# Minibinder substitutions against the ZC3H12B NYN domain

The target is the RNase NYN domain of the human probable ribonuclease ZC3H12B.

Target sequence: LRPVVIDGSNVAMSHGNKEEFSCRGIQLAVDWFLDKGHKDITVFVPAWRKEQSRPDAPITDQDILRKLEKEKILVFTPSRRVQGRRVVCYDDRFIVKLAFDSDGIIVSNDNYRDLQVEKPEWKKFIEERLLMYSFVNDKFMPPDDPLGRHGPSLEN

Starting minibinder: GAMTLDELAEEVQELPDEMAEGWAETGLTAEEFMKELERRQEPIYERFEREQREEAEREEEEQQ

This is the structural model for those sequences.
């Protein structure tokens, strides 16, 4: 089975209907891959998501982030608050780079268009290895045919 | 002058892009790579804080 790299913010916001960062969405996606027998799963989430929920950045089930980190599944990308401003590293480059170097798949509904323009070798990789998905309530639903025209093969 | 907050954010963001190019050659796991990135970012934050303190000291002297 191929390594799985999950865009944590994309999944959490999708489950939260683009209104909140729903950490339960991340757990649901991780569990789907674990149930299929995947052992190499990495989730990236910005470290500032550990901050207390606010109206302009609401987050639910936040304890899931630390749980998944302790299980060695989730990795926080660095960020720090300086003079009231959040200083971040954008995680999309790490997501694509890790998946590319490990011959893995990317779980996200973002096609990373800016990175495709920047690095032409990533364009073909993303087109072939991006696994898009939907949620129906608490059901994580990637494509029905992982060997089909619109989804990457999960098998190496 | 002292480093601005925008300049700090830019330097902090540029370092990850540079490090990502060599990631595979390091043999580091994702967790280890992020810890190394944090370690390399620390001097940038320390410089910002030092320059802010020095600027505040200069302004205080000018008001005396």
């Amino acid at each position: 089975l191929r390594p799985v790299v999950i865009d944590g913010s994309n999944v959490a916001m999708s489950h939260g209907n683009k209104e909140e960062f729903s950490c339960r969405g991340i757990q649901l996606a991780v569990d789907w891959f674990l149930d299929k027998g995947h052992k190499d799963i990495t989730v990236f989430v910005p470290a500032w998501r550990k901050e207390q929920s606010r109206p302009d950045a609401p987050i639910t089930d936040q304890d899931i982030l630390r749980k998944l980190e302790k299980e060695k599944i989730l990795v926080f990308t660095p960020s720090r608050r300086v003079q009231g401003r959040r200083v971040v590293c954008y995680d999309d480059r790490f997501i694509v780079k890790l998946a590319f170097d490990s011959d893995g798949i990317i779980v996200s509904n973002d096609n990373y268009r800016d990175l495709q323009v920047e690095k032409p070798e990533w364009k073909k990789f993303i087109e072939e290895r991006l696994l898009m998905y939907s949620f129906v309530n608490d059901k994580f639903m990637p494509p029905d045919d992982p060997l089909g025209r619109h989804g990457p093969s999960l098998e190496n | 002058g002292a480093m601005t907050l925008d300049e700090l954010a830019e330097e902090v963001q540029e370092l990850p892009d540079e490090m990502a190019e060599g990631w595979a050659e390091t043999g580091l796991t994702a967790e280890e790579f992020m810890k190394e990135l944090e370690r390399r970012q620390e001097p940038i934050y320390e410089r910002f804080e030092r320059e802010q303190r020095e600027e505040a000291e200069r302004e205080e002297e000018e008001q005396q």

All structures and outcomes here are computed predictions, and none has been confirmed by experiment.

## Round 1: A20->D/E21->R/Y45->Q

In binder helix 1, A20 rests against target R93 and F94, and E21 pairs with target K119. Y45, in helix 2, lies across target R80, V82 and V87. The variant ranks far worse, so the starting design remains the template.

No reliable pose emerges, leaving the new contacts unknown. Placing a carboxylate beside an aromatic ring, reversing a charge opposite a lysine and removing a broad packing surface could each contribute.

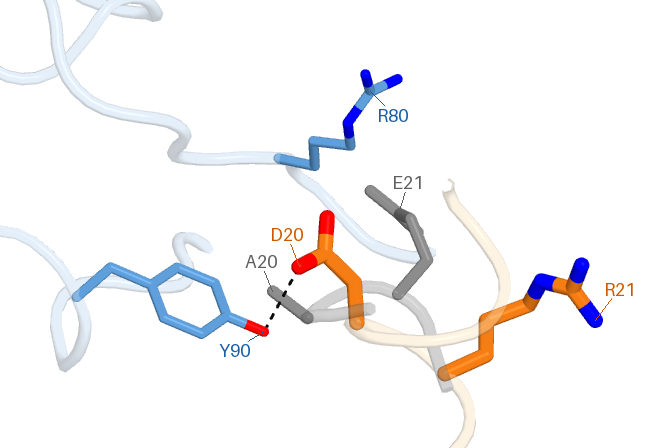
A20->D and E21->R, with the old binder laid onto the new pose, showing old side chains in gray, new ones in orange and target R80 and Y90 in blue. In every panel, a dashed line is a polar contact in that particular model; some don't hold up in repeat predictions, and the text doesn't count them.

## Round 2: D17->N/E21->D/E31->A/E49->H

Binder D17, E21 and E31 form salt bridges with target R93, K119 and K72 respectively, while E49 has no steady partner. Predicted binding is essentially unchanged, and the template stays.

N17 hydrogen-bonds to target R93, and D21 still reaches K119. A31 and H49 only graze target V75 and V82. The bridges to R93 and K72 therefore seem dispensable.

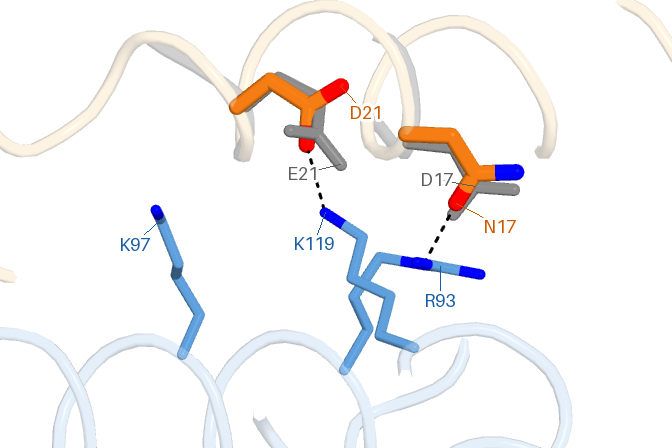
D17->N and E21->D beside target R93, K97 and K119.

## Round 3: D6->F/D17->Y/Q41->W

Aromatics replace binder D6 and D17, which pair with target R85 and R93, and Q41, which skims target P78 and C89 from helix 2. Predicted binding is greatly reduced, and the set is dropped.

F6 finds no partner, Y17 hydrogen-bonds to target R93 and E118, and W41 covers target P78, S79 and C89. Binder P16, A30 and Y45 each lose some packing, so the added bulk may disturb the surrounding fit.

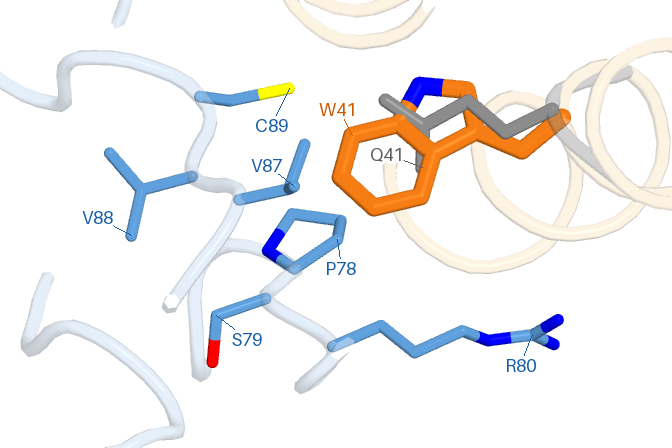
Q41->W with target P78, S79, R80 and C89.

## Round 4: W23->I/L37->W

Binder W23, in helix 1, sits against F94, K97 and L98 of a target helix. Binder L37, in helix 2, touches target P78 and F94. The pair ranks worse than the template and is not kept.

I23 no longer reaches target K97, and W37 trades target F94 for C89. Binder V12 and P16 also lose packing. Thinner coverage of the target helix is a plausible cause, though either substitution could be responsible.

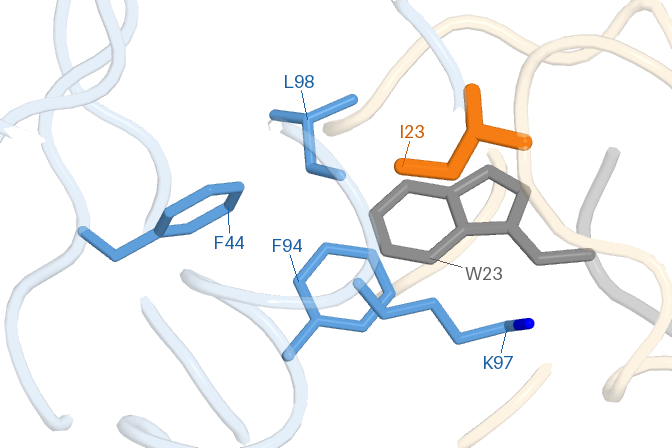
W23->I among target F44, F94, K97 and L98.

## Round 5: D6->W/A24->K/E31->M

Binder D6 and E31 bridge to target R85 and K72, and A24 meets target D101 from helix 1. Predicted binding is reduced, so the template stands.

W6 has no lasting contact, K24 touches target D101 without forming a salt bridge, and M31 brushes target E69, L74 and V75. Since round 2 tolerates losing the K72 bridge, suspicion falls more on position 6 or on the added bulk.

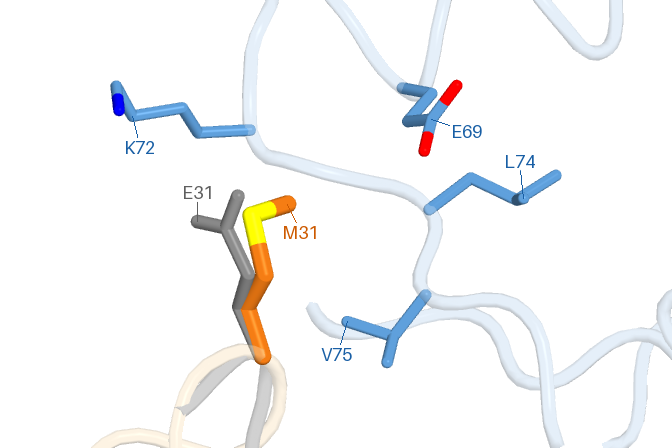
E31->M near target E69, K72, L74 and V75.

## Round 6: A9->V/W23->H/M34->F

Binder A9, in helix 1, lightly touches target R85 and V87, while W23 covers target F94, K97 and L98. From helix 2, M34 reaches target F44, V75, T77 and F94. This combination ranks far worse and is discarded.

V9 packs more closely and F34 keeps the methionine's partners, but H23 loses steady contact and binder L37 leaves target F94. Together with round 4, this suggests that position 23 needs tryptophan's large nonpolar face.

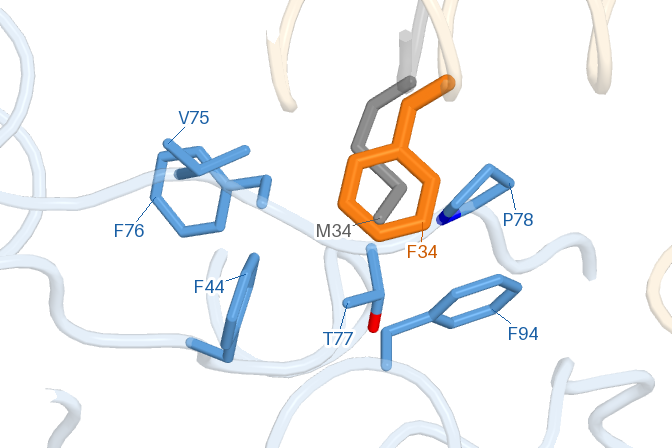
M34->F against target F44, V75, T77, P78 and F94.

## Round 7: A9->Q/D17->N

Binder A9 scarcely reaches the target strand carrying R85 and V87, and D17 pairs with target R93. Predicted binding is slightly improved, and this variant becomes the template.

Q9 lies against target V87 and hydrogen-bonds to the V88 backbone, while N17 hydrogen-bonds to target R93. An amide suits the exposed backbone of a strand, which may explain the small gain, although Q9 is not tested alone.

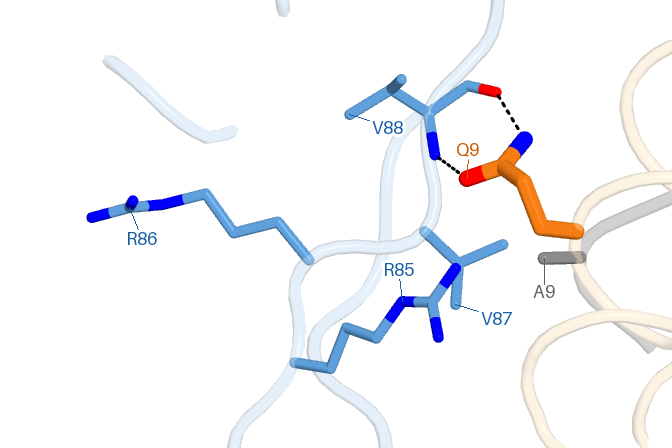
A9->Q along target R85, R86, V87 and V88.

## Round 8: L5->E/M34->A

Early in helix 1, binder L5 contacts target V82 and R85. M34 spans target F44, V75, T77, P78 and F94. The result ranks far worse, and neither substitution is carried forward.

E5 gains a salt bridge to target R85 but gives up V82. A34 hardly reaches the target, and binder W23 loses target F94 and K97. Removing hydrophobic packing from both helices at once probably costs more than a charge pair returns.

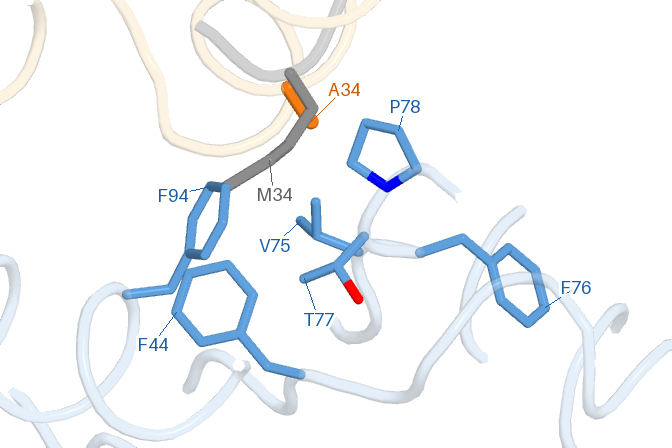
M34->A opposite target F44, V75, F76, P78 and F94.

## Round 9: A20->V/E21->D/E31->A

In the template, binder A20 touches only target R93, while E21 and E31 pair with target K119 and K72. The variant ranks better and takes over as the template.

V20 fits against target R93, F94 and K97. D21 keeps its bridge, A31 grazes target V75, and binder Q9 loses its backbone hydrogen bond. Because E21->D and E31->A also appear in the neutral round 2, valine's extra nonpolar surface is the likeliest source of the gain.

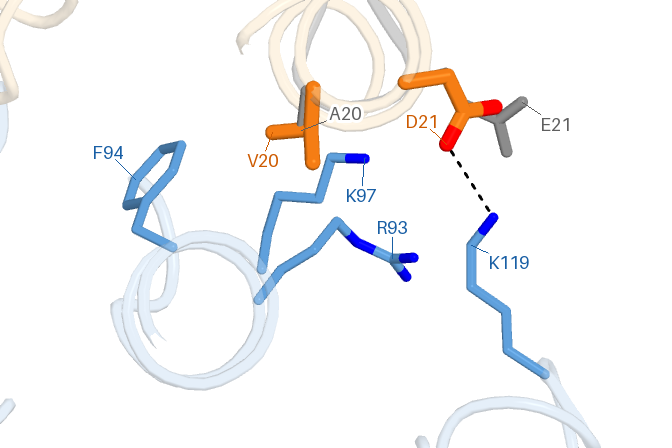
A20->V and E21->D with target R93, F94, K97 and K119.

## Round 10: K35->A/E49->D

Neither K35 nor E49, both in binder helix 2, has a steady target contact. Predicted binding is about the same, and the template is retained.

A35 and D49 also stay clear of the target, which probably explains the indifference. Contacts gained by binder L8, Q9 and Q13 bring no evident benefit.

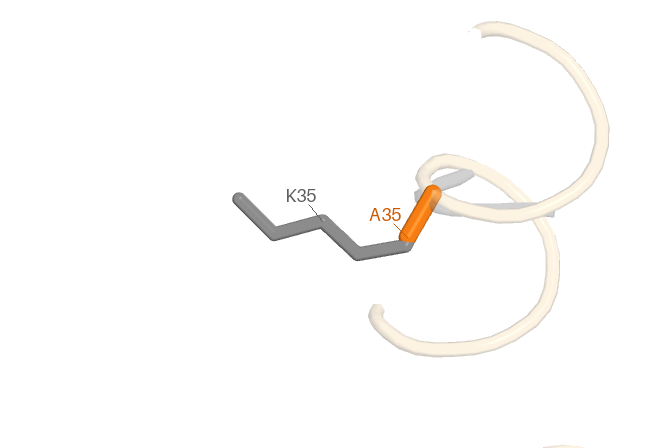
K35->A, with no target residue close enough to draw.

## Round 11: P16->A/M34->A/E59->Q/Q63->N

Binder P16, within helix 1, touches target C89 and F94, and M34 fills the patch around target F44 and V75. Binder E59 and Q63 have no steady contacts. Ranking slightly better, the variant becomes the template.

A16 keeps only target C89, A34 skims its patch, and Q59 and N63 remain free. Binder L8 gains target V87, while Q9 and Q13 hydrogen-bond to the backbone of target V88 and Y90. Removing proline may let helix 1 settle more closely. M34->A is tolerated here, so the drop in round 8 may reflect L5->E or the different background.

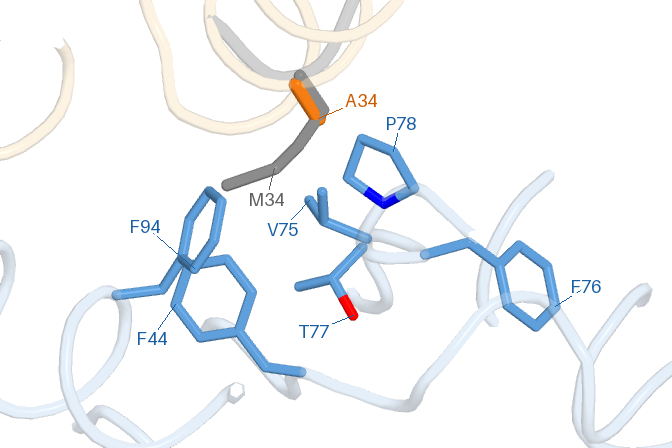
M34->A facing target F44, V75, F76, P78 and F94.

## Round 12: D6->Q/L8->I/A30->S

Binder D6 pairs with target R85, L8 lies on target V82 and V87, and A30 meets target F44 from helix 2. Predicted binding is slightly reduced, and the template holds.

Q6 loses the bridge, I8 keeps only target V87, and S30 adds target V75. A looser hold on the target's V82 and R85 may account for the decline.

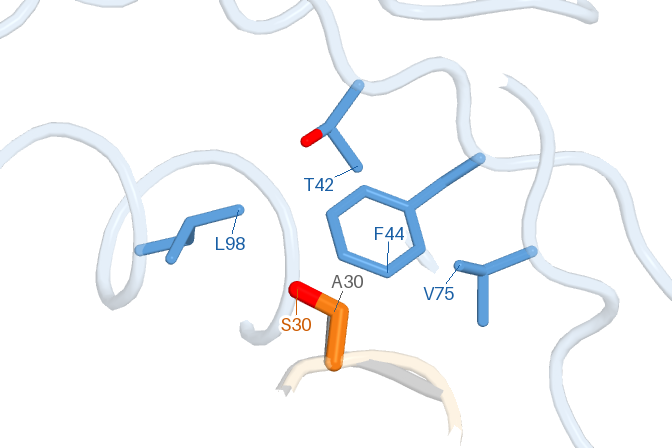
A30->S near target T42, F44, V75 and L98.

## Round 13: Q9->A/N17->D/A31->E

These substitutions restore starting residues. Binder Q9 and N17 hydrogen-bond to target V88 and R93, and A31 grazes target V75. The variant ranks level with the template and is not adopted.

A9 loses the backbone bond, while D17 and E31 regain their bridges to target R93 and K72. Either the changes offset one another or none matters much here.

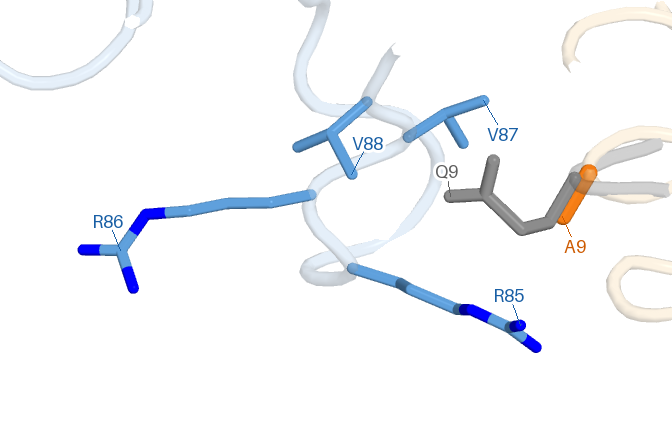
Q9->A beside target R85, R86, V87 and V88.

## Round 14: Q9->V/F48->Q

Binder Q9 engages target V87 and V88, and F48 rests on target V82 and Q83 from helix 2. Predicted binding is effectively unchanged, leaving the template in place.

V9 contacts target R85 and V87, and Q48 barely reaches the phenylalanine's partners. Binder Q13 moves its hydrogen bond to the backbone of target V88, possibly standing in for Q9.

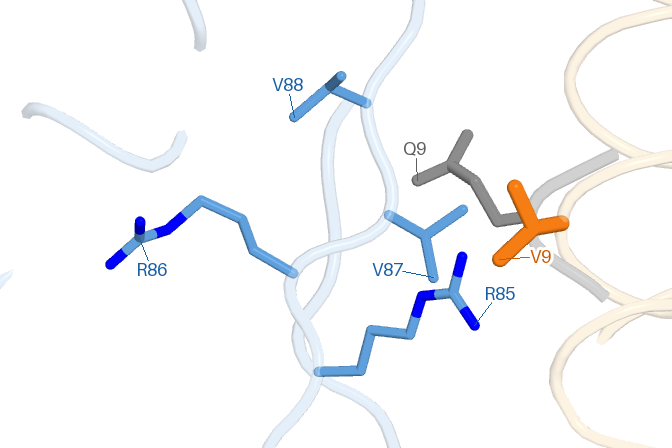
Q9->V against target R85, R86, V87 and V88.

## Round 15: Q9->A/V20->M/A34->M

Binder Q9 bonds to target V88, V20 sits on target R93, F94 and K97, and A34 skims target V75, F76 and P78. The ranking hardly moves, so the template stays.

M20 keeps valine's partners and M34 refills the patch around target F44. Polar contacts from binder positions 6, 9 and 17 disappear, perhaps cancelling the added packing.

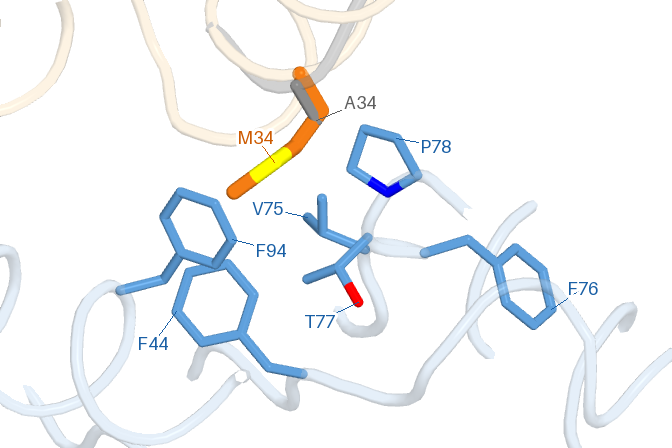
A34->M among target F44, V75, T77, P78 and F94.

## Round 16: Q13->W/L37->V

Binder Q13 lies against target Y90 and bonds to its backbone, while L37 touches target P78 and F94. With predicted binding about unchanged, the template is kept.

W13 spreads over target C89, Y90 and R93, and the shorter V37 reaches only P78. The broad ring may make up for the lost hydrogen bond and F94 contact.

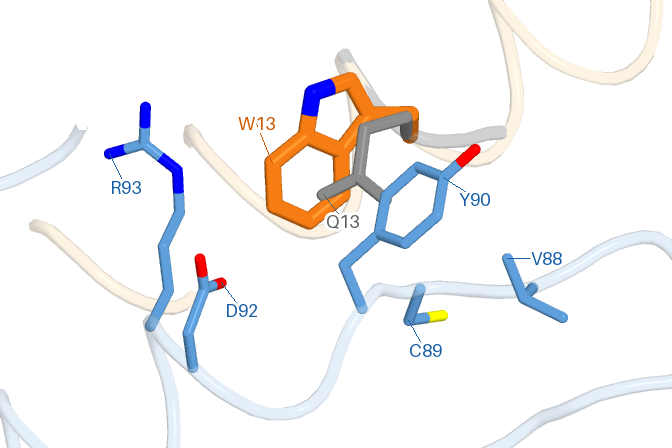
Q13->W with target V88, C89, Y90, D92 and R93.

## Round 17: A34->M/E46->A/E49->H

In binder helix 2, A34 lightly touches target V75, F76 and P78, while E46 and E49 have no steady partners. The variant ranks about the same and is set aside.

M34 again contacts target F44, V75, T77, P78 and F94, A46 stays free, and H49 grazes target V82. The contacts do not explain why the restored packing brings no gain.

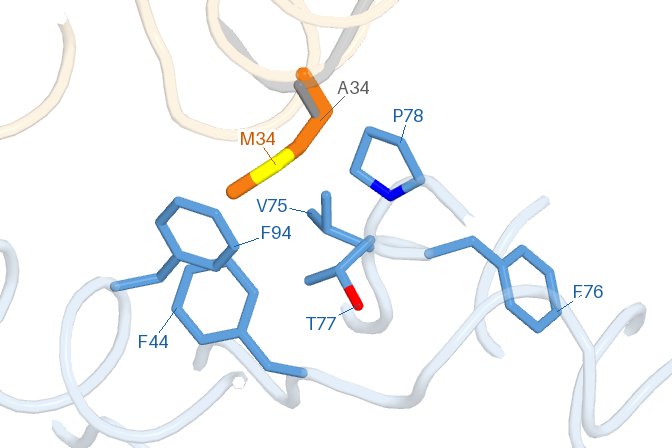
A34->M beside target F44, V75, T77, P78 and F94.

## Final design: A9->Q/P16->A/D17->N/A20->V/E21->D/E31->A/M34->A/E59->Q/Q63->N

The best design is the template from round 11, which also carries the substitutions of rounds 7 and 9. It ranks far better than the start, and its interface is predicted with confidence.

Final sequence: GAMTLDELQEEVQELANEMVDGWAETGLTAAEFAKELERRQEPIYERFEREQREEAERQEEENQ

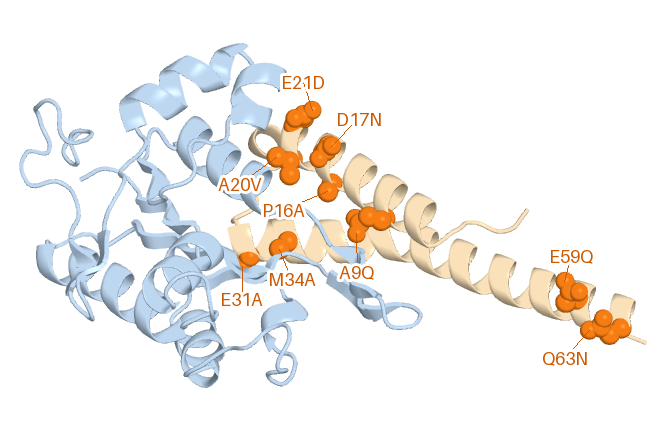
The final complex, with the target pale blue, the binder pale orange and side chains that differ from the start as orange spheres.

## What this target wants from a binder

The predictions favor nonpolar coverage of the target helix bearing R93, F94, K97 and L98. The binder supplies it with tryptophan at 23 and a medium-sized hydrophobic residue such as valine at 20, supported by F33 and L37. A second patch, around target V82 and V87, takes binder L5, L8, V12 and the aromatic Y45.

Around these patches, the favored designs keep acids at binder positions 6, 21 and 42, opposite target R85, K119 and R80. Glutamines at 9 and 13 reach the target backbone, though nonpolar replacements can rank equally well. Alanine suits binder position 16, position 17 accepts aspartate or asparagine, and position 34 accepts alanine or methionine in the final background.

The predictions disfavor sets that shrink binder W23, put an acid at 5 or 20, reverse the charge at 21, replace D6 or Y45, or add several aromatics at once. Every round combines substitutions, so these preferences for single positions are inferences, and extra contacts alone do not ensure better predicted binding.